# A minibinder against a MarR family regulator

A cysteine, flanked by leucine, glutamine and threonine, lies on one helix of the site studied here. The target is a MarR family winged helix-turn-helix transcriptional regulator from Evtepia sp., and the binder is an 86-residue miniprotein. All structures and binding outcomes here are computed predictions, not laboratory measurements.

Target sequence: MYDQILLPTDGDACIKLIYACQILTKQYRSVLEEVGTAYHVSENELRVLVCLSVYPEVHTQKDLQATGLPLSISSICRMTDALRKKGYLTTTLDPHDRRSWIIHLEERGSALAHTFQEALHQRMETVFQRIPGFDRQDFVGTLVQIAEEVQCLEQEI

Starting binder: SLLFLFFDYDYDYDMDFDPDDYDDPDVRVFVYVSVNLHELFMFLALLLAGGDEELAQELAREFARILRRFQDSFFRRHAARKRARQ

This is the structural model for those sequences.
Amino acid sequence: MYDQILLPTDGDACIKLIYACQILTKQYRSVLEEVGTAYHVSENELRVLVCLSVYPEVHTQKDLQATGLPLSISSICRMTDALRKKGYLTTTLDPHDRRSWIIHLEERGSALAHTFQEALHQRMETVFQRIPGFDRQDFVGTLVQIAEEVQCLEQEI
Amino acid sequence: SLLFLFFDYDYDYDMDFDPDDYDDPDVRVFVYVSVNLHELFMFLALLLAGGDEELAQELAREFARILRRFQDSFFRRHAARKRARQ
């Protein structure tokens, strides 16, 4: 176990990214636990709910898994059913596949997902204030520009 | 080198593997990496968008594509390794 995570100053960039991921994901999980406890939902239920809010084209359990959500279909089904019973979403039978359900995020569910997003933002605002010169829009702009240049060099997706 | 990831993860995640597959440390590392990448990508999409819902959705879609390709690649290689071992 790491008692303290140290970012290597040399070595593979992927290893540095993995260490940074651990540090950041500890904050993300802490917010999941905090909000989940306050609203009586599990962390995995909250992960499903946030995905439904962020990916408006996601309608089924398979769609949820296709976002990279690291849960089995059976776990996603259990989380969806628990969220439905709590009033955060509804389901209807897929008219084209009677073994499949279409998930509809309710306003309460959207509100909880946004509560999580606000809690995450508040947690991280103090960190951002301690980074001299950090500009969120500049960082996003650089990422978009990198993506555009990669698309120009490689191929159509 | 990836062994360090095992010491800091927590452990209620399951993915579509057979139960015996979890005896393979590569599967456990893959699950741990998948969880951390999903959380990191969702974190980045929500945080970098700064409340811009359309930007968050665009970033999340791109990150999901990357993560899904990584996961699909591992599942294909894992299935091939299982067939080779019979």

Each mutant is built on, and compared with, the best design so far, called the baseline. Substitutions are always in the binder.

## 1. G51->R

The prediction for G51->R is unaltered binding. The loop glycine has no steady partner, whereas arginine forms a salt bridge with the target's E118 and lies against its H121. Elsewhere, binder Y32 loses its hydrogen bond to target Q22. Desolvation may offset much of what the new ion pair offers. The baseline stays.

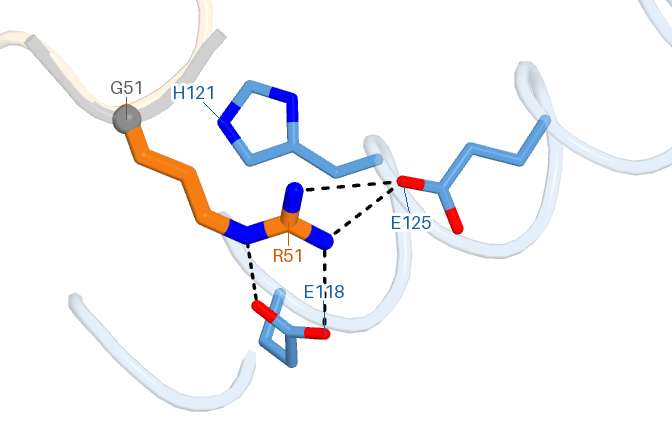
G51->R beside target E118, H121 and E125, with the old side chain gray, the new one orange and target residues blue. Here and below, any dashes link polar atoms that lie close in one sampled model; the text counts only contacts that most of the models share.

## 2. L46->N, L47->D and R61->H

Predicted affinity after these substitutions falls sharply. In helix 3, L46 rests on target Q117 and L120, and L47 on target F128. Asparagine hydrogen-bonds to Q117 but leaves L120, while aspartate abandons F128 for a salt bridge with target R136. In helix 4, histidine replaces the salt bridge to target E57 with a hydrogen bond.

The new polar contacts probably cannot repay the lost hydrophobic ones, though no substitution is isolated. None is kept.

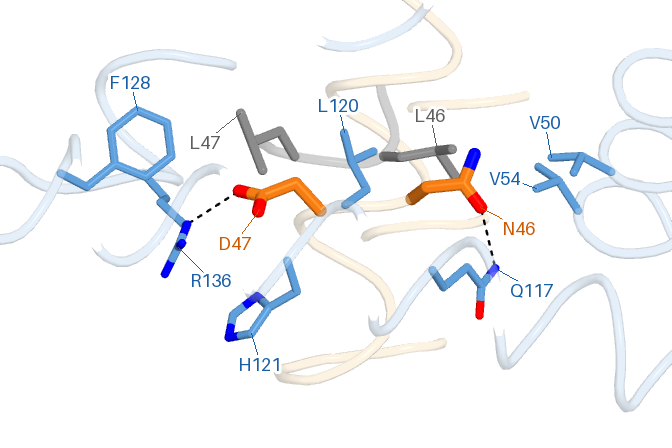
L46->N and L47->D among target Q117, L120, F128 and R136.

## 3. N36->F

Modelled binding after N36->F is better than that of the baseline. This helix 3 asparagine hydrogen-bonds to the target's T25. Phenylalanine gives up that bond and spreads across target C21, Q22 and T25. Covering the cysteine and its neighbours' aliphatic carbons appears to be worth more than the polar link. The mutant becomes the baseline.

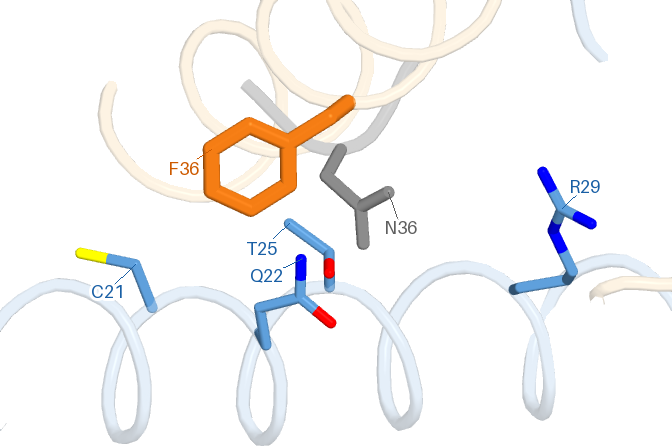
N36->F near target C21, Q22, T25 and R29.

## 4. M15->Y and A64->Q

This mutant is predicted to bind worse. Tyrosine at loop position 15 meets target P70, as methionine does. Glutamine in helix 4 keeps alanine's contacts with target Y55 and T67 and adds a hydrogen bond to the backbone of target A66. The contacts do not explain the decline, and both substitutions are dropped.

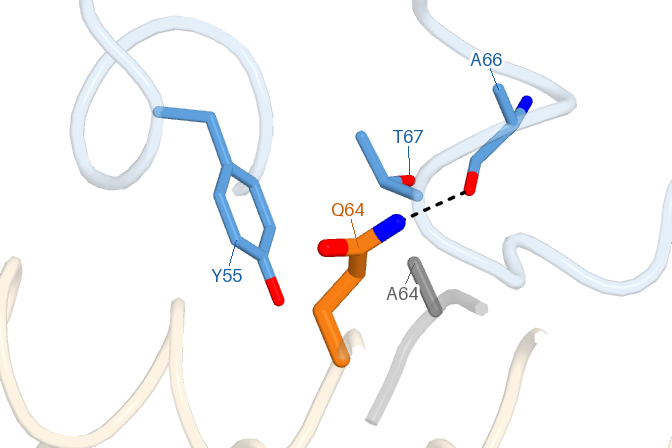
A64->Q beside target Y55, A66 and T67.

## 5. R61->A

Computed binding is unchanged by R61->A. The salt bridge to target E57 disappears, and alanine only grazes target Y55. Binder D14 also loses a salt bridge to target R78. These ion pairs seem to contribute little, perhaps because water solvates their charges well. The baseline retains arginine.

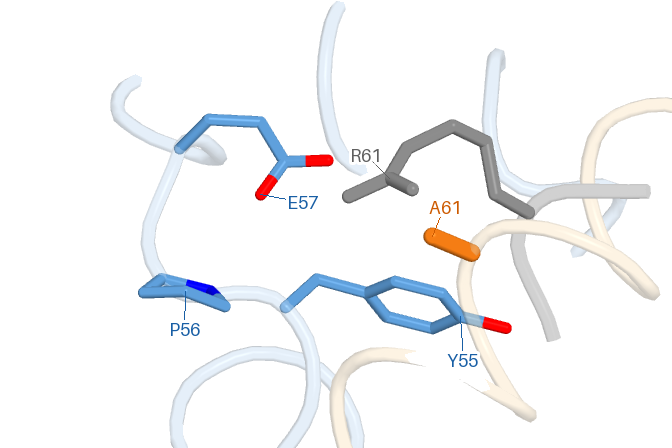
R61->A near target Y55, P56 and E57.

## 6. Y32->R

Predicted affinity is maintained after Y32->R. The helix 3 tyrosine hydrogen-bonds to target Q22, while arginine finds no lasting partner. The salt bridge from binder D14 to target R78 again goes. The tyrosine's bond appears dispensable, and the baseline stands.

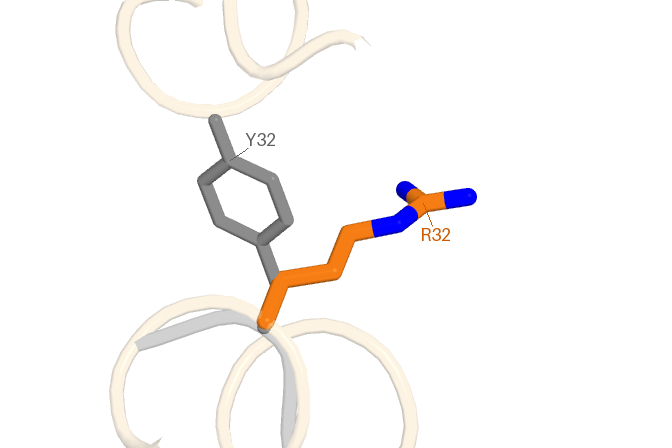
Y32->R, with the old binder laid onto the new pose and no target residue close enough to draw.

## 7. L47->T and G51->R

With this pair, modelled binding surpasses that of the baseline. Leucine contacts target M124 and F128, while the smaller threonine sits against target L120 and M124. Where glycine only brushes target H121, arginine lies against it and forms salt bridges with target E118 and E125. The backbone of binder G50 gains a hydrogen bond to H121.

G51->R alone is neutral in mutant 1, so threonine may help the adjoining loop settle. That earlier mutant lacks F36, however, and the credit cannot be divided. Both substitutions are carried forward.

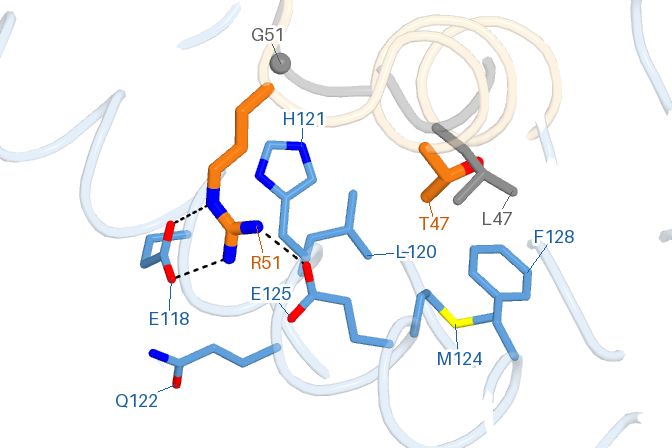
L47->T and G51->R among target E118, L120, H121, M124, E125 and F128.

## 8. L2->I

The L2->I mutant is expected to bind no differently. In helix 1, leucine skims target I15 and I18, and isoleucine skims only I18. Binder D8 loses a salt bridge to target K26. So marginal a position probably has little to gain from an exchange of isomers, and leucine stays.

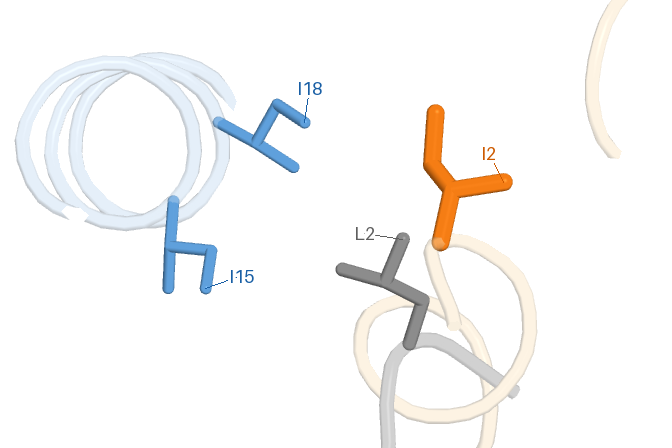
L2->I near target I15 and I18.

## 9. Y11->L, F43->D and Q71->R

The prediction for this mutant is severely impaired binding. Loop position 11 has no steady contact with either side chain. In helix 3, F43 nestles among target L24, Y28, L120 and M124, of which aspartate retains only Y28. In helix 4, Q71 hydrogen-bonds to the backbone of target G68, whereas arginine merely grazes target Q65.

Putting a carboxylate where a ring fills a hydrophobic pocket is the likeliest cause, though it is not tested alone. The mutant is discarded.

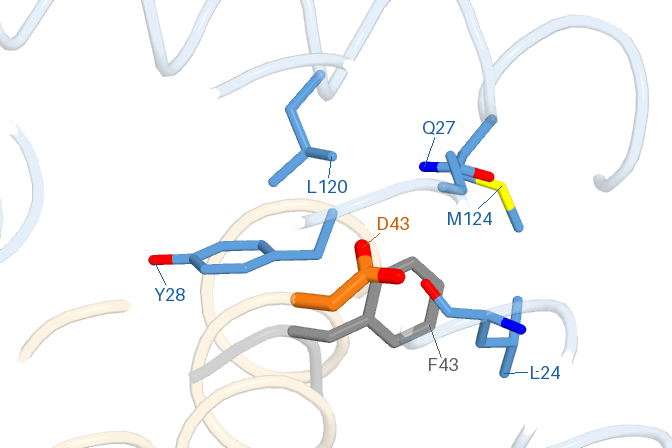
F43->D among target L24, Y28, L120 and M124.

## 10. D16->R and L40->W

Computed affinity decreases after these substitutions. Loop residue D16 hydrogen-bonds to target Q65 and the backbone of target I73, and touches target S72. Arginine keeps none of this. In helix 3, tryptophan keeps leucine's contact with target C21 but exchanges target T25 for L24. The lost loop anchor, the bulk of the indole or both may be responsible. Neither change is retained.

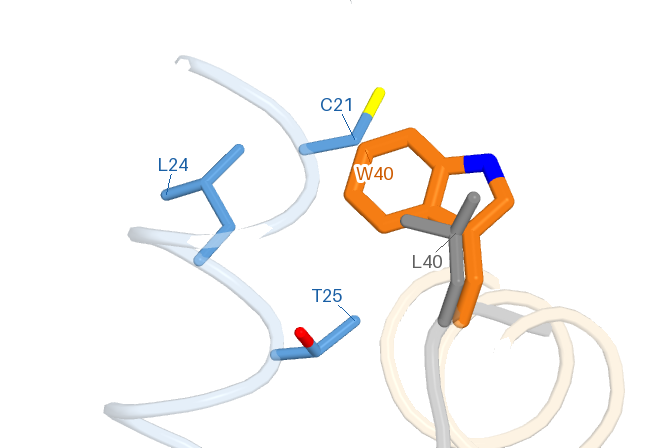
L40->W beside target C21, L24 and T25.

## 11. L5->E, F36->P and L40->M

Predicted binding of this mutant is far worse than that of the baseline. In helix 1, glutamate loses leucine's contact with target I18 and scarcely reaches target Q22. Proline gives up the phenyl ring's cover of target C21 and Q22, and only brushes T25. Methionine preserves leucine's contacts with C21 and T25.

Proline also lacks the amide hydrogen that helical bonding needs, so it may both strip the patch and distort helix 3. The effects cannot be separated, and the baseline stays.

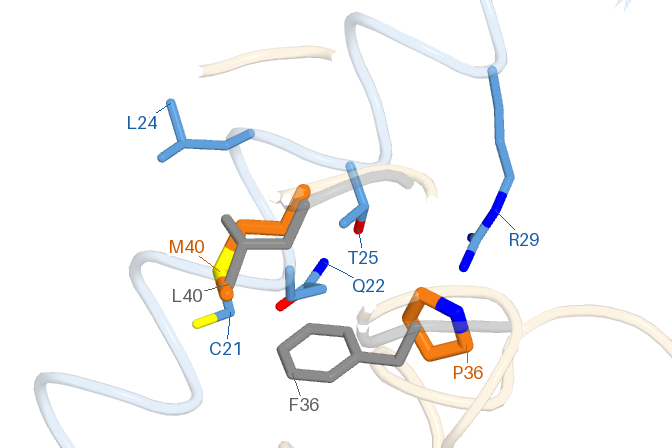
L40->M and F36->P near target C21, Q22, L24 and T25.

## 12. V35->E, E39->D and L40->F

This mutant, altered only in helix 3, is predicted to bind better. Glutamate 35 keeps valine's contact with target P70 and adds a backbone-mediated hydrogen bond with target R29. The shorter aspartate 39 leaves target T25 but preserves the salt bridges to target R29 and R47. Phenylalanine 40 meets target C21 and L24, where leucine meets C21 and T25. Binder M42 also gains target V50, and binder T47 shifts from target L120 to F128.

The helix may seat more snugly, although no single substitution can claim the gain. Tryptophan reaches the same residues in mutant 10, so contact with L24 does not by itself ensure improvement. All three enter the baseline.

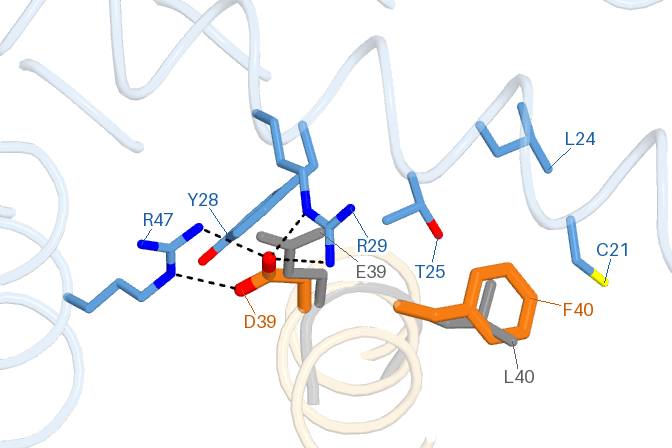
E39->D and L40->F among target C21, L24, Y28, R29 and R47.

## 13. R51->L, Q57->I and Q71->R

Modelled binding is impaired in this mutant. Leucine 51 still touches target H121 but cannot pair with target E118, and binder G50 loses its backbone bond to H121. Isoleucine 57, in helix 4, rests on target P56 as glutamine does. Arginine 71 trades the hydrogen bond to target G68 for contact with target Q65. The polar losses at either location could explain the decline. The baseline is unchanged.

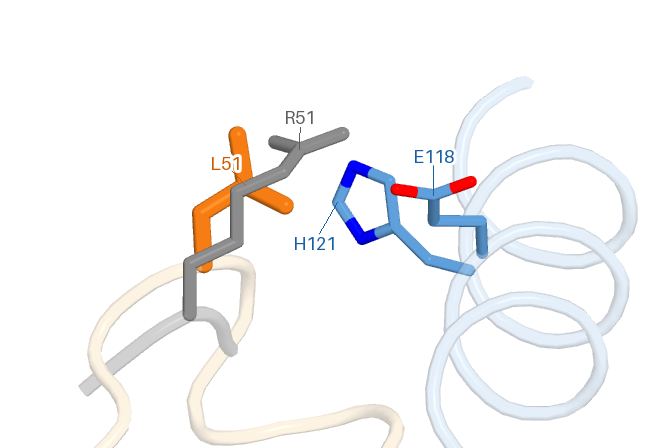
R51->L beside target E118 and H121.

## 14. F4->G

Expected affinity holds steady after F4->G. Neither residue makes a persistent target contact from this helix 1 position, which probably explains why the whole ring can go. Phenylalanine remains in the baseline.

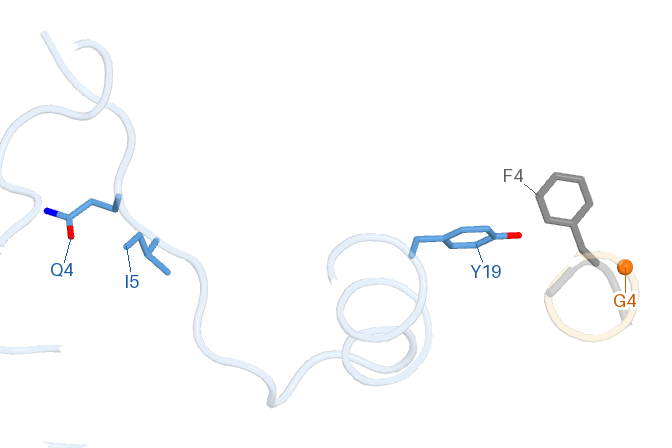
F4->G with target Q4, I5 and Y19.

## 15. S34->F and A64->V

Predicted binding after this pair is worse than that of the baseline. In helix 3, serine just reaches target P70, while phenylalanine covers both P70 and target G68. Valine keeps alanine's contacts with target Y55 and T67, but binder L67 and R68 lose target G68 and A66, respectively. Added bulk at either position may push helix 4 away from this stretch of the target. Both substitutions are dropped.

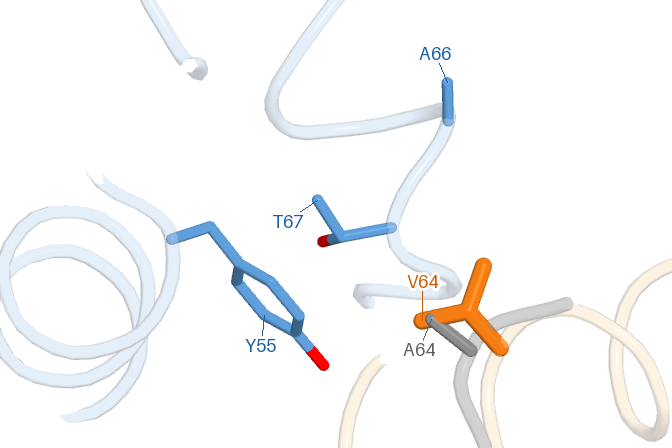
A64->V beside target Y55, A66 and T67.

## What the target favors

The best design is mutant 12, which carries V35->E, N36->F, E39->D, L40->F, L47->T and G51->R. It is predicted to bind far better than the starting design, and its interface is modelled with confidence.

Final binder: SLLFLFFDYDYDYDMDFDPDDYDDPDVRVFVYVSEFLHDFFMFLALTLAGRDEELAQELAREFARILRRFQDSFFRRHAARKRARQ

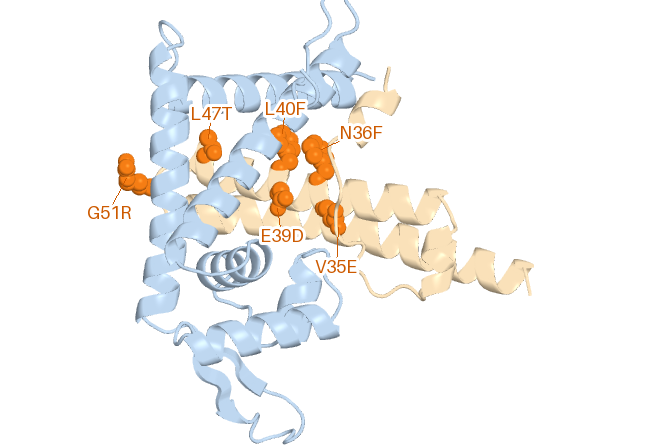
The final complex, with the target pale blue, the binder pale orange and side chains that differ from the start as orange spheres.

The predictions favor a largely hydrophobic face on binder helix 3. Phenylalanine at 36, covering target C21, Q22 and T25, is the only gain traced to a single substitution. Beside it, F40 meets target C21 and L24, F43 fills the pocket of target L24, Y28, L120 and M124, and L46 covers target L120. Position 47 accepts leucine or threonine against target M124 and F128.

Polar groups surround this face in the favored design. An acid at binder position 39 pairs with target R29 and R47, and binder D14 and D16 hold the target around Q65, S72 and S75. Binder Q71 bonds to target G68, and binder R51, introduced with T47, reaches target E118. Binder positions 2, 4, 32 and 61 tolerate the changes tried.

On evidence from combined substitutions, the predictions disfavor acids at 43 and 47, asparagine at 46, proline at 36, arginine at 16 or 71, and side chains larger than alanine at 64. Above all, they argue against giving up hydrophobic packing on helix 3 for new polar contacts.